Side-chain substitutions in a minibinder against UPF0102 protein C0593_11305

A binding site that mixes hydrophobic side chains, charged groups and exposed backbone poses a chemical problem: a binder must cover the nonpolar surface while compensating polar groups for the water they lose. The site on UPF0102 protein C0593_11305, from a Marinilabiliales bacterium, presented this mixture, mostly on strands and loops.

Target sequence: MAKHLETGKQGENIAADYIASKKYKILARNWTAGHLELDIVAKKDNMLIIVEVKTRSGNLEMYNPAIAVNKQKQRQLIRAANRYILAYNINEEVRFDIISVFINGNEHAISHLEDAFYPTL

Starting minibinder, 67 residues: MRRRMTDEEYVEKMREQFEEIAQSFKDSGLPLTEAIIEVIREDFLIIYPGDPRIDRELTEAFRRVQQ

Predicted complex (target, then binder):
Amino acid sequence: MAKHLETGKQGENIAADYIASKKYKILARNWTAGHLELDIVAKKDNMLIIVEVKTRSGNLEMYNPAIAVNKQKQRQLIRAANRYILAYNINEEVRFDIISVFINGNEHAISHLEDAFYPTL
Amino acid sequence: MRRRMTDEEYVEKMREQFEEIAQSFKDSGLPLTEAIIEVIREDFLIIYPGDPRIDRELTEAFRRVQQ
Repeated sequence: MAKHLETGKQGENIAADYIASKKYKILARNWTAGHLELDIVAKKDNMLIIVEVKTRSGNLEMYNPAIAVNKQKQRQLIRAANRYILAYNINEEVRFDIISVFINGNEHAISHLEDAFYPTL
Repeated sequence: MRRRMTDEEYVEKMREQFEEIAQSFKDSGLPLTEAIIEVIREDFLIIYPGDPRIDRELTEAFRRVQQ
């Protein structure tokens, strides 16, 4: 909770710069519909790409699992993406990516998982 | 509807991405600690739970970067 509030903006800025440097065209940042939100919506070669950004400490010394919340987040992302698709009449294929930004001081490392999950429904 | 990849196609795709992640940590000078590896593993397994071969490939790719 506190980590989400204090680091989200920094990580999202870093992720946006990263994906722009990879020649993705950013269509929206922090898009919302009601309580649903998408961190970055981008386009690359006839594909709509929904990017979830996670910001983490680059000096993390222990792992604290909150497993159930993460499955709920996947369902929320799919719902948000569907809302975006309808609102903007998107006809392209959709890909879901996860970018985790690990930050320690002025250094950061990127984990970019392309096509991180495949909706089955 | 998108076609599912075969298990082997998926594992190969993820291996490439894991190598890129490892390179990013190397380039930044941030250490790939066991805690960070667990965070990355969990992100992957929560999103697309779990072929154990993929978990092994992640672990192996990151171990090579650590030493």

Structures and outcomes were computed rather than measured, each effect reflecting how a predictive model rated the interface. Each step made substitutions in the running best, initially the starting binder, and was compared with it.

1. The predicted verdict on R4K/I21D/Y48S was reduced binding. In helix 1, Ile21 had rested against target Ser111, and Asp21 added hydrogen bonds to that serine and the target's His112 backbone. The two loop substitutions weakened contact with target Tyr118. The new bonds may not have repaid the cost of desolvating a carboxylate, although I21D was not tested alone.

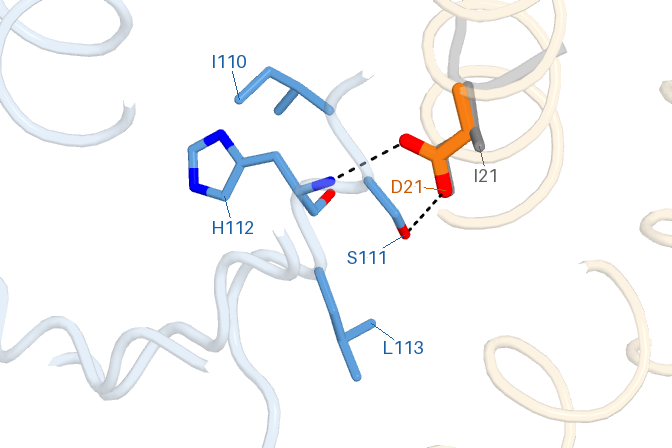
I21D beside target Ser111 and His112, with the old side chain gray, the new one orange and target residues blue. Here and below, any dashes link polar atoms that lie close in one sampled model; some don't hold up in repeat predictions, and the text doesn't count them.

2. For the R3I/Q17K/I46W variant, the computed strength of binding shrank. In helix 2, Trp46 reached beyond isoleucine's partner, target Asn70, to Val69, Lys71 and Gln74. In helix 1, Lys17 traded glutamine's hydrogen bond to the target's Glu114 backbone for a salt bridge with its side chain. Loop residue Ile3 found no lasting partner.

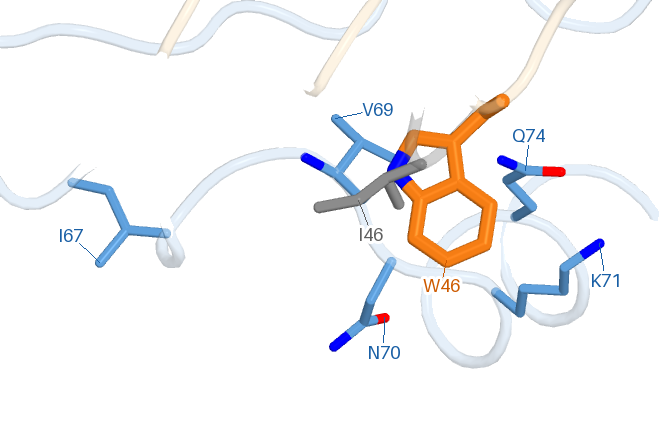
I46W with target Val69, Asn70, Lys71 and Gln74.

3. R2A/R4K/S24V likely made the binder, by prediction, much looser than the running best. The variant could not be placed reliably. In the N-terminal loop, Arg2 had formed a salt bridge with target Asp115, and both arginines had lain against target Tyr118. Ser24 in helix 1 had hydrogen-bonded to the target's Ile110 backbone, which a valine side chain cannot do.

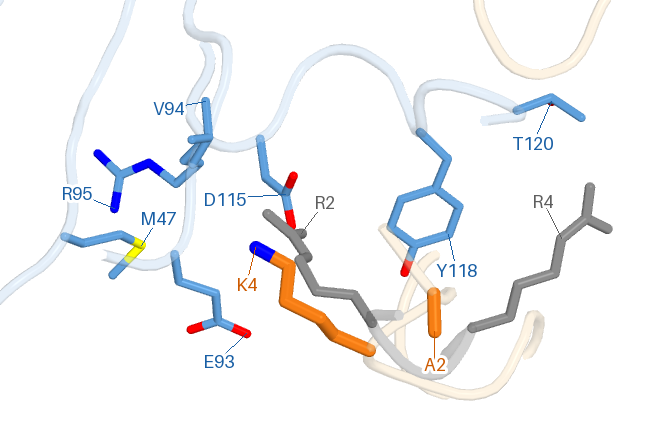
R2A and R4K near target Glu93, Asp115 and Tyr118.

4. Introduced into this binder, L30R/P31S/D43E was a large setback for predicted binding, and the complex became uncertain. Loop residue Leu30 had covered target Glu107, His108 and Ala109, while Pro31 had only grazed the target. Asp43 in helix 2 had bonded to target Arg56 and Ser100. The loop may have suffered from exchanging a hydrophobic residue and a rigid one for polar, flexible ones.

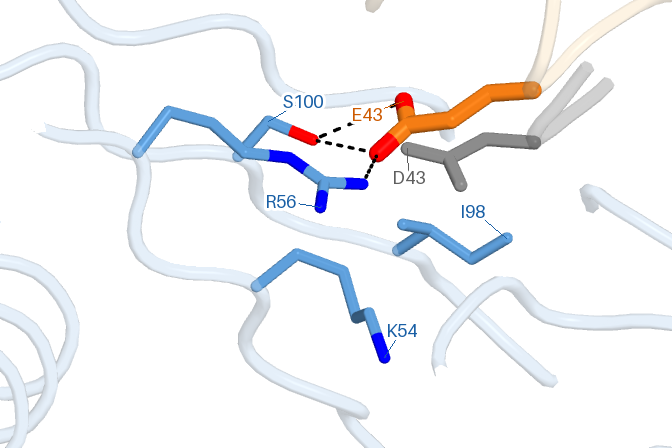
D43E among target Lys54, Arg56, Ile98 and Ser100.

5. The R4L/M14I/S28D change seemed to hurt greatly in the model, leaving no dependable geometry. Arg4 had contacted target Tyr118, whereas Met14 and Ser28 in helix 1 had been peripheral. An aspartate at position 28 might have been repelled by nearby target Glu107.

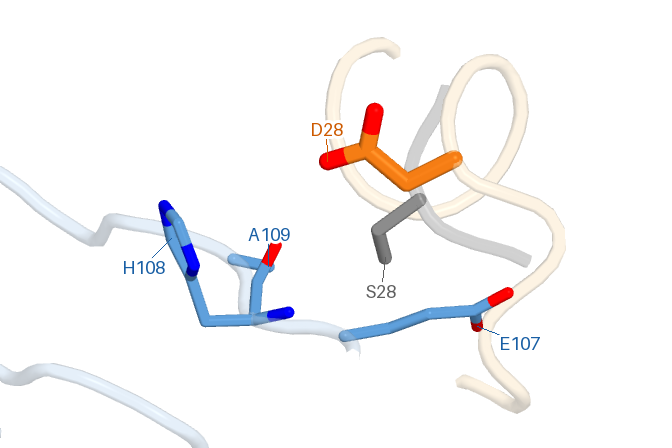
S28D beside target Glu107, His108 and Ala109.

6. The computed verdict on R4S/A35Y/V39I was weaker binding. Ala35 in helix 2 had fitted against target Leu60, Glu61 and Met62, but tyrosine merely brushed target Tyr63, suggesting limited room. Ile39 kept valine's contacts with target Arg56 and Phe102 but lost Tyr63, and Ser4 let go of target Tyr118.

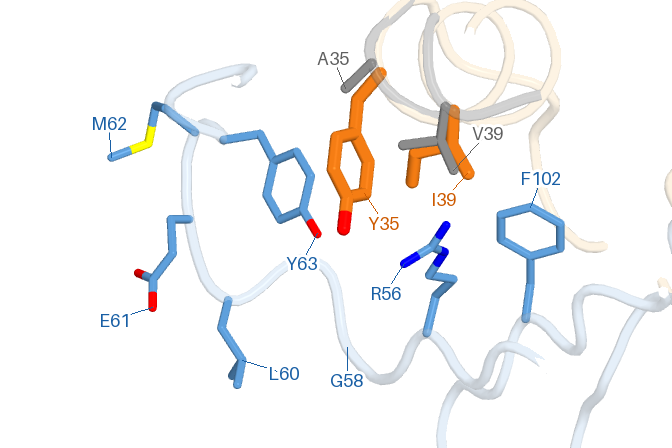
V39I and A35Y with target Arg56, Leu60, Tyr63 and Phe102.

7. For K13R/Q17K/Y48V, the predicted strength of binding fell. In helix 1, Arg13 lost lysine's salt bridge to target Asp115, while loop residue Val48 shed already faint contacts. As in step 2, Lys17 paired with target Glu114 but gave up the hydrogen bond to its backbone, possibly a poor exchange.

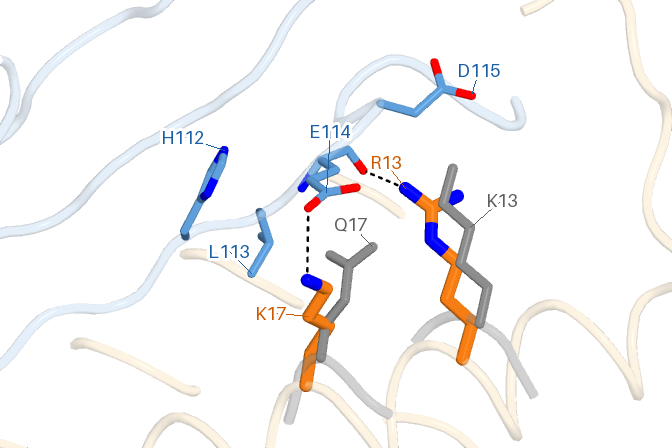
Q17K and K13R near target Glu114 and Asp115.

8. L30I/V39D/D43E likely left the modelled binder neither tighter nor looser. Ile30 contacted target Asn104 in place of Ala109. Asp39 gave up valine's aromatic contacts for a salt bridge with target Arg56, while Glu43 switched from that arginine to target Lys54. Gains and losses may have cancelled, and the starting design remained the running best.

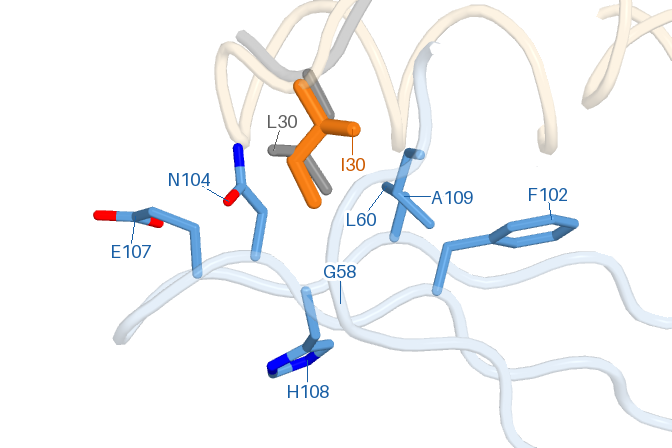
L30I with target Asn104, Glu107, His108 and Ala109.

9. Introduced together, M1R/Q17E/V39E improved predicted binding and were carried forward. Glu39 formed a salt bridge with target Arg56, kept valine's contact with target Tyr63 and reached Ile67. Glutamate's length plausibly allowed both charge pairing and packing. At the N-terminus, Arg1 engaged target Asn91 and Glu93, where methionine had been idle. Glu17 retained the bond to the target's Glu114 backbone despite their like charges. No substitution could be credited alone.

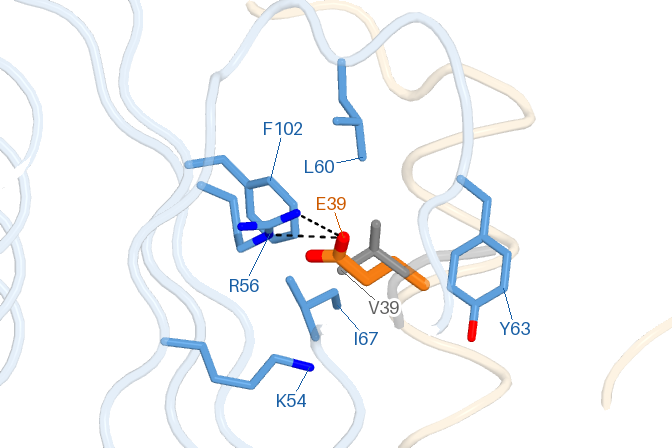
V39E among target Arg56, Tyr63 and Ile67.

10. The S24I/L30H/E42F change seemed to hurt predicted binding badly, and no trustworthy arrangement emerged. It removed the serine hydroxyl near the target's Ile110 backbone, put a more polar ring where Leu30 had covered target Asn104, Glu107 and His108, and replaced helix 2's Glu42 beside target Tyr63.

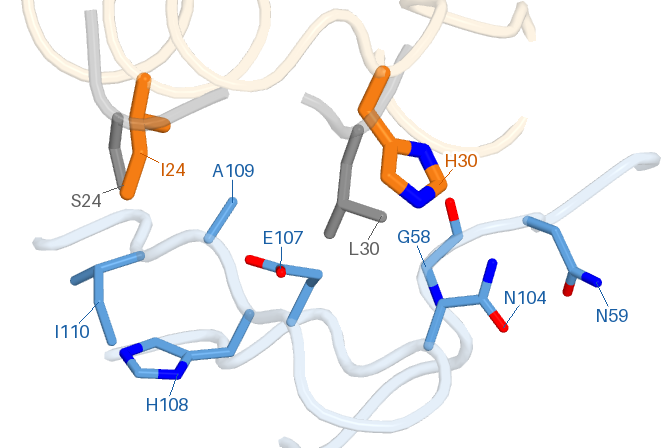
L30H and S24I, laid onto the earlier design's pose, near target Asn104, His108 and Ile110.

11. The modelled verdict on L30I/A35E/D43I was greatly reduced binding. Ile30 preserved leucine's contacts, and Ile43 exchanged a salt bridge with target Lys54 for contact with Leu113. Glu35 lost alanine's whole fit against the target loop from Leu60 to Met62, perhaps through its bulk or repulsion from target Glu61.

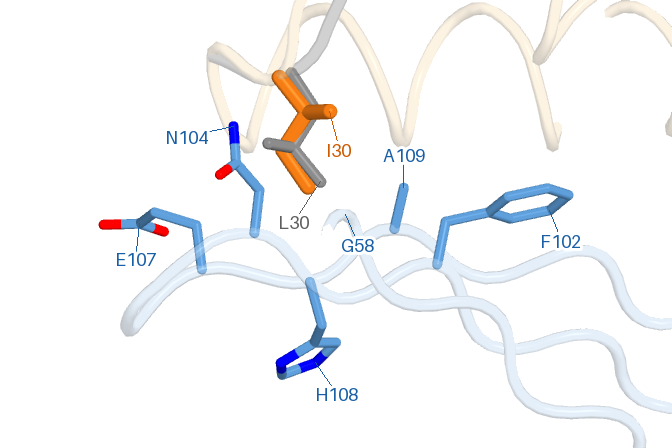
L30I beside target Asn104, Glu107 and His108.

12. For the E17I/I21W/T33F variant, the expected strength of binding shrank sharply, and its position on the target was unresolved. Glu17 and loop residue Thr33 had hydrogen-bonded to the target backbone at Glu114 and Leu60, respectively, a role closed to nonpolar side chains. Tryptophan may also have crowded target Ser111, where Ile21 had fitted.

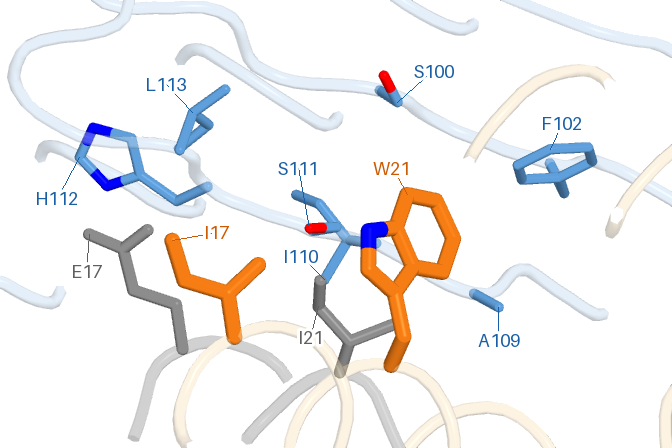
I21W and E17I along target Ser111, His112 and Leu113.

13. E17K/F25M/I36L was predicted to make a much looser binder than the running best, with no reliable placement. Phe25 in helix 1 and Ile36 in helix 2 had both met target Phe102, so hydrophobic shape may have mattered there. Lysine, replacing the partner of the target's Glu114 backbone, again accompanied a loss.

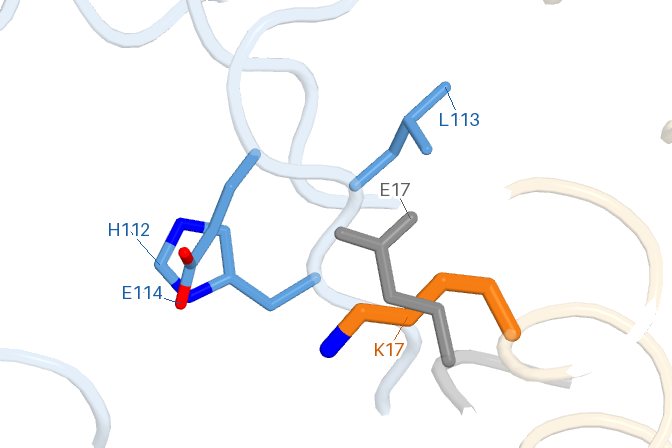
E17K near target His112, Leu113 and Glu114.

14. Introduced into helix 2, I40N/E42H/I47V was a severe setback for computed binding. Ile40 had contacted target Phe102 and Ser111, Glu42 target Tyr63, and Ile47 target Ala116 through Tyr118. Lost hydrophobic surface was a plausible cause, but the new complex was too uncertain to inspect.

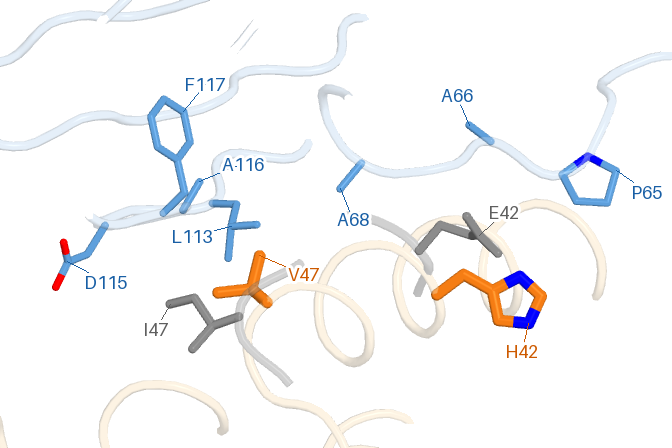
I47V and E42H with target Pro65, Ala116 and Phe117.

15. The R2K/M5S/I46V change seemed to hurt considerably in the prediction. Arg2 had formed salt bridges with target Glu93 and Asp115, and lysine held neither, suggesting that positive charge alone was insufficient. Ser5, in the same loop, lost methionine's contacts with target Asp115 and Tyr118, while Val46 no longer reached target Phe117.

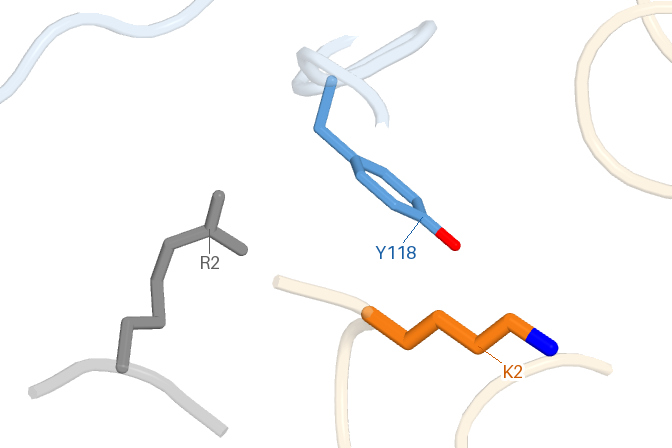
R2K and target Tyr118, with the old binder laid onto the new pose.

16. The predicted verdict on R4K/Y10W/E39Y was much weaker binding. Tyr39 gained hydrogen bonds to the target backbone at Met62 and Asn64 but sacrificed the salt bridge to Arg56, which may have been worth more. Lys4 lost target Tyr118, and Trp10 in helix 1 lacked even tyrosine's glancing contact with target Asp115.

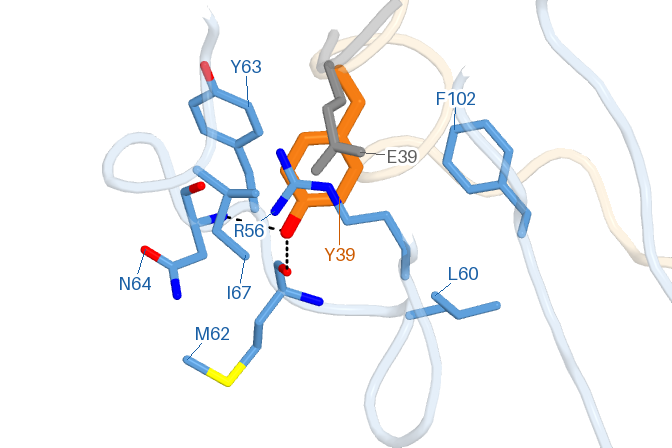
E39Y among target Arg56, Met62, Tyr63 and Asn64.

17. For E38D/E39K/I47F, the computed strength of binding dropped steeply. Lys39 put a positive charge beside target Arg56, probably turning attraction into repulsion. Its shortened helix 2 neighbor, Asp38, lost target Tyr63. Phe47 gained contacts with target Ile98 and Leu113 without rescuing the variant.

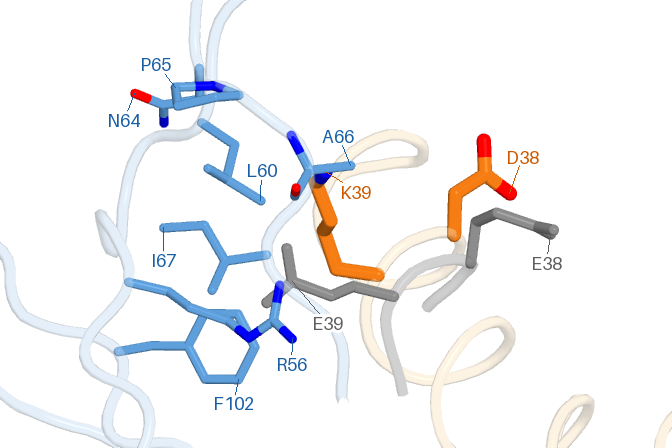
E39K and E38D near target Arg56, Leu60 and Ile67.

18. E38Y/D43M/I46L likely made the modelled binder looser. Tyr38 maintained contact with target Tyr63. Met43 reached target Leu113 but lost aspartate's partners, target Lys54 and Ile98, and Leu46 slipped away from target Phe117. The added nonpolar surface apparently gained too little packing in return.

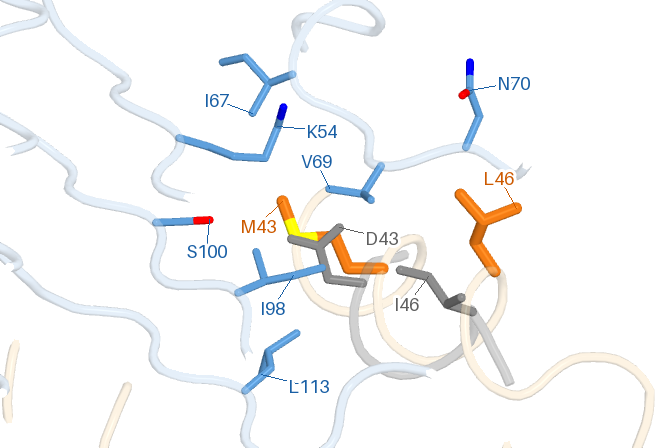
D43M and I46L with target Lys54, Val69, Ile98 and Leu113.

19. Introduced into this binder, L30I/D43I/F44A was an improvement for predicted binding and was kept. Ile30 retained leucine's contacts. Ile43 gave up the salt bridge to target Lys54 and settled against target Ile67, Ile98 and Leu113, while neighboring Ala44 largely withdrew from Leu113. Step 11 had also contained L30I/D43I, so the contrast pointed to keeping Ala35, removing the Phe44 ring, or both. The smaller neighbor may have made room for Ile43.

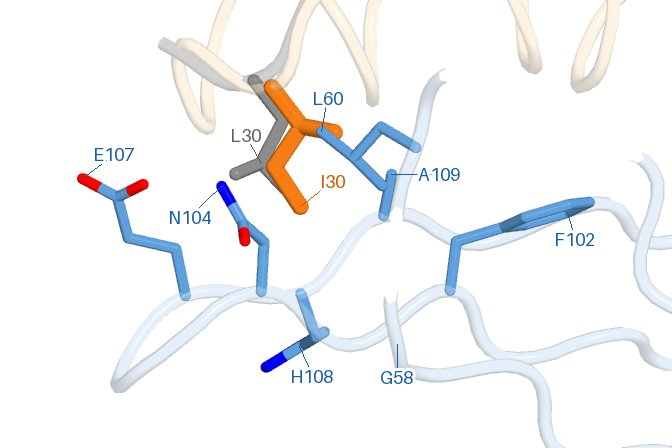
L30I with target Phe102, Asn104, Glu107 and His108.

The best design overall came from step 19 and carried M1R/Q17E/L30I/V39E/D43I/F44A. It was predicted to bind far better than the start, with a confidently modelled interface.

Final sequence: RRRRMTDEEYVEKMREEFEEIAQSFKDSGIPLTEAIIEEIREIALIIYPGDPRIDRELTEAFRRVQQ

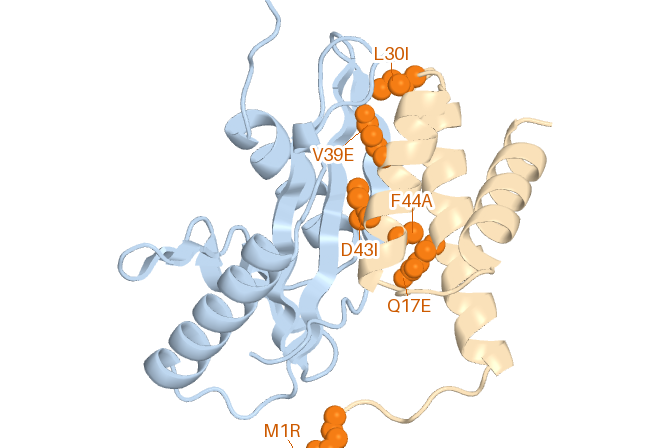
The final complex, with the target pale blue, the binder pale orange and side chains that differ from the start as orange spheres.

The predictions favored a binder whose helix 2 combined charge pairing with close hydrophobic packing. This meant glutamate at position 39 facing target Arg56, a small residue at 35 against the target loop around Glu61, and isoleucine at 43, accompanied by Ala44, against target Ile67, Ile98 and Leu113. Binder Phe25, Ile36 and Ile40 covered target Phe102, and aliphatic side chains at binder positions 21, 30, 46 and 47 extended the packing. Around this core, the favored design used Glu17, Ser24 and Thr33 to hydrogen-bond to target backbone, and Arg2 to pair with target Asp115.

The predictions disfavored variants with lysine at binder position 17 or 39, larger residues at 35, replacements for Arg2 or Arg4, or nonpolar residues at 17, 24 or 33. Because substitutions always came in groups, each of these preferences remained an inference from combinations.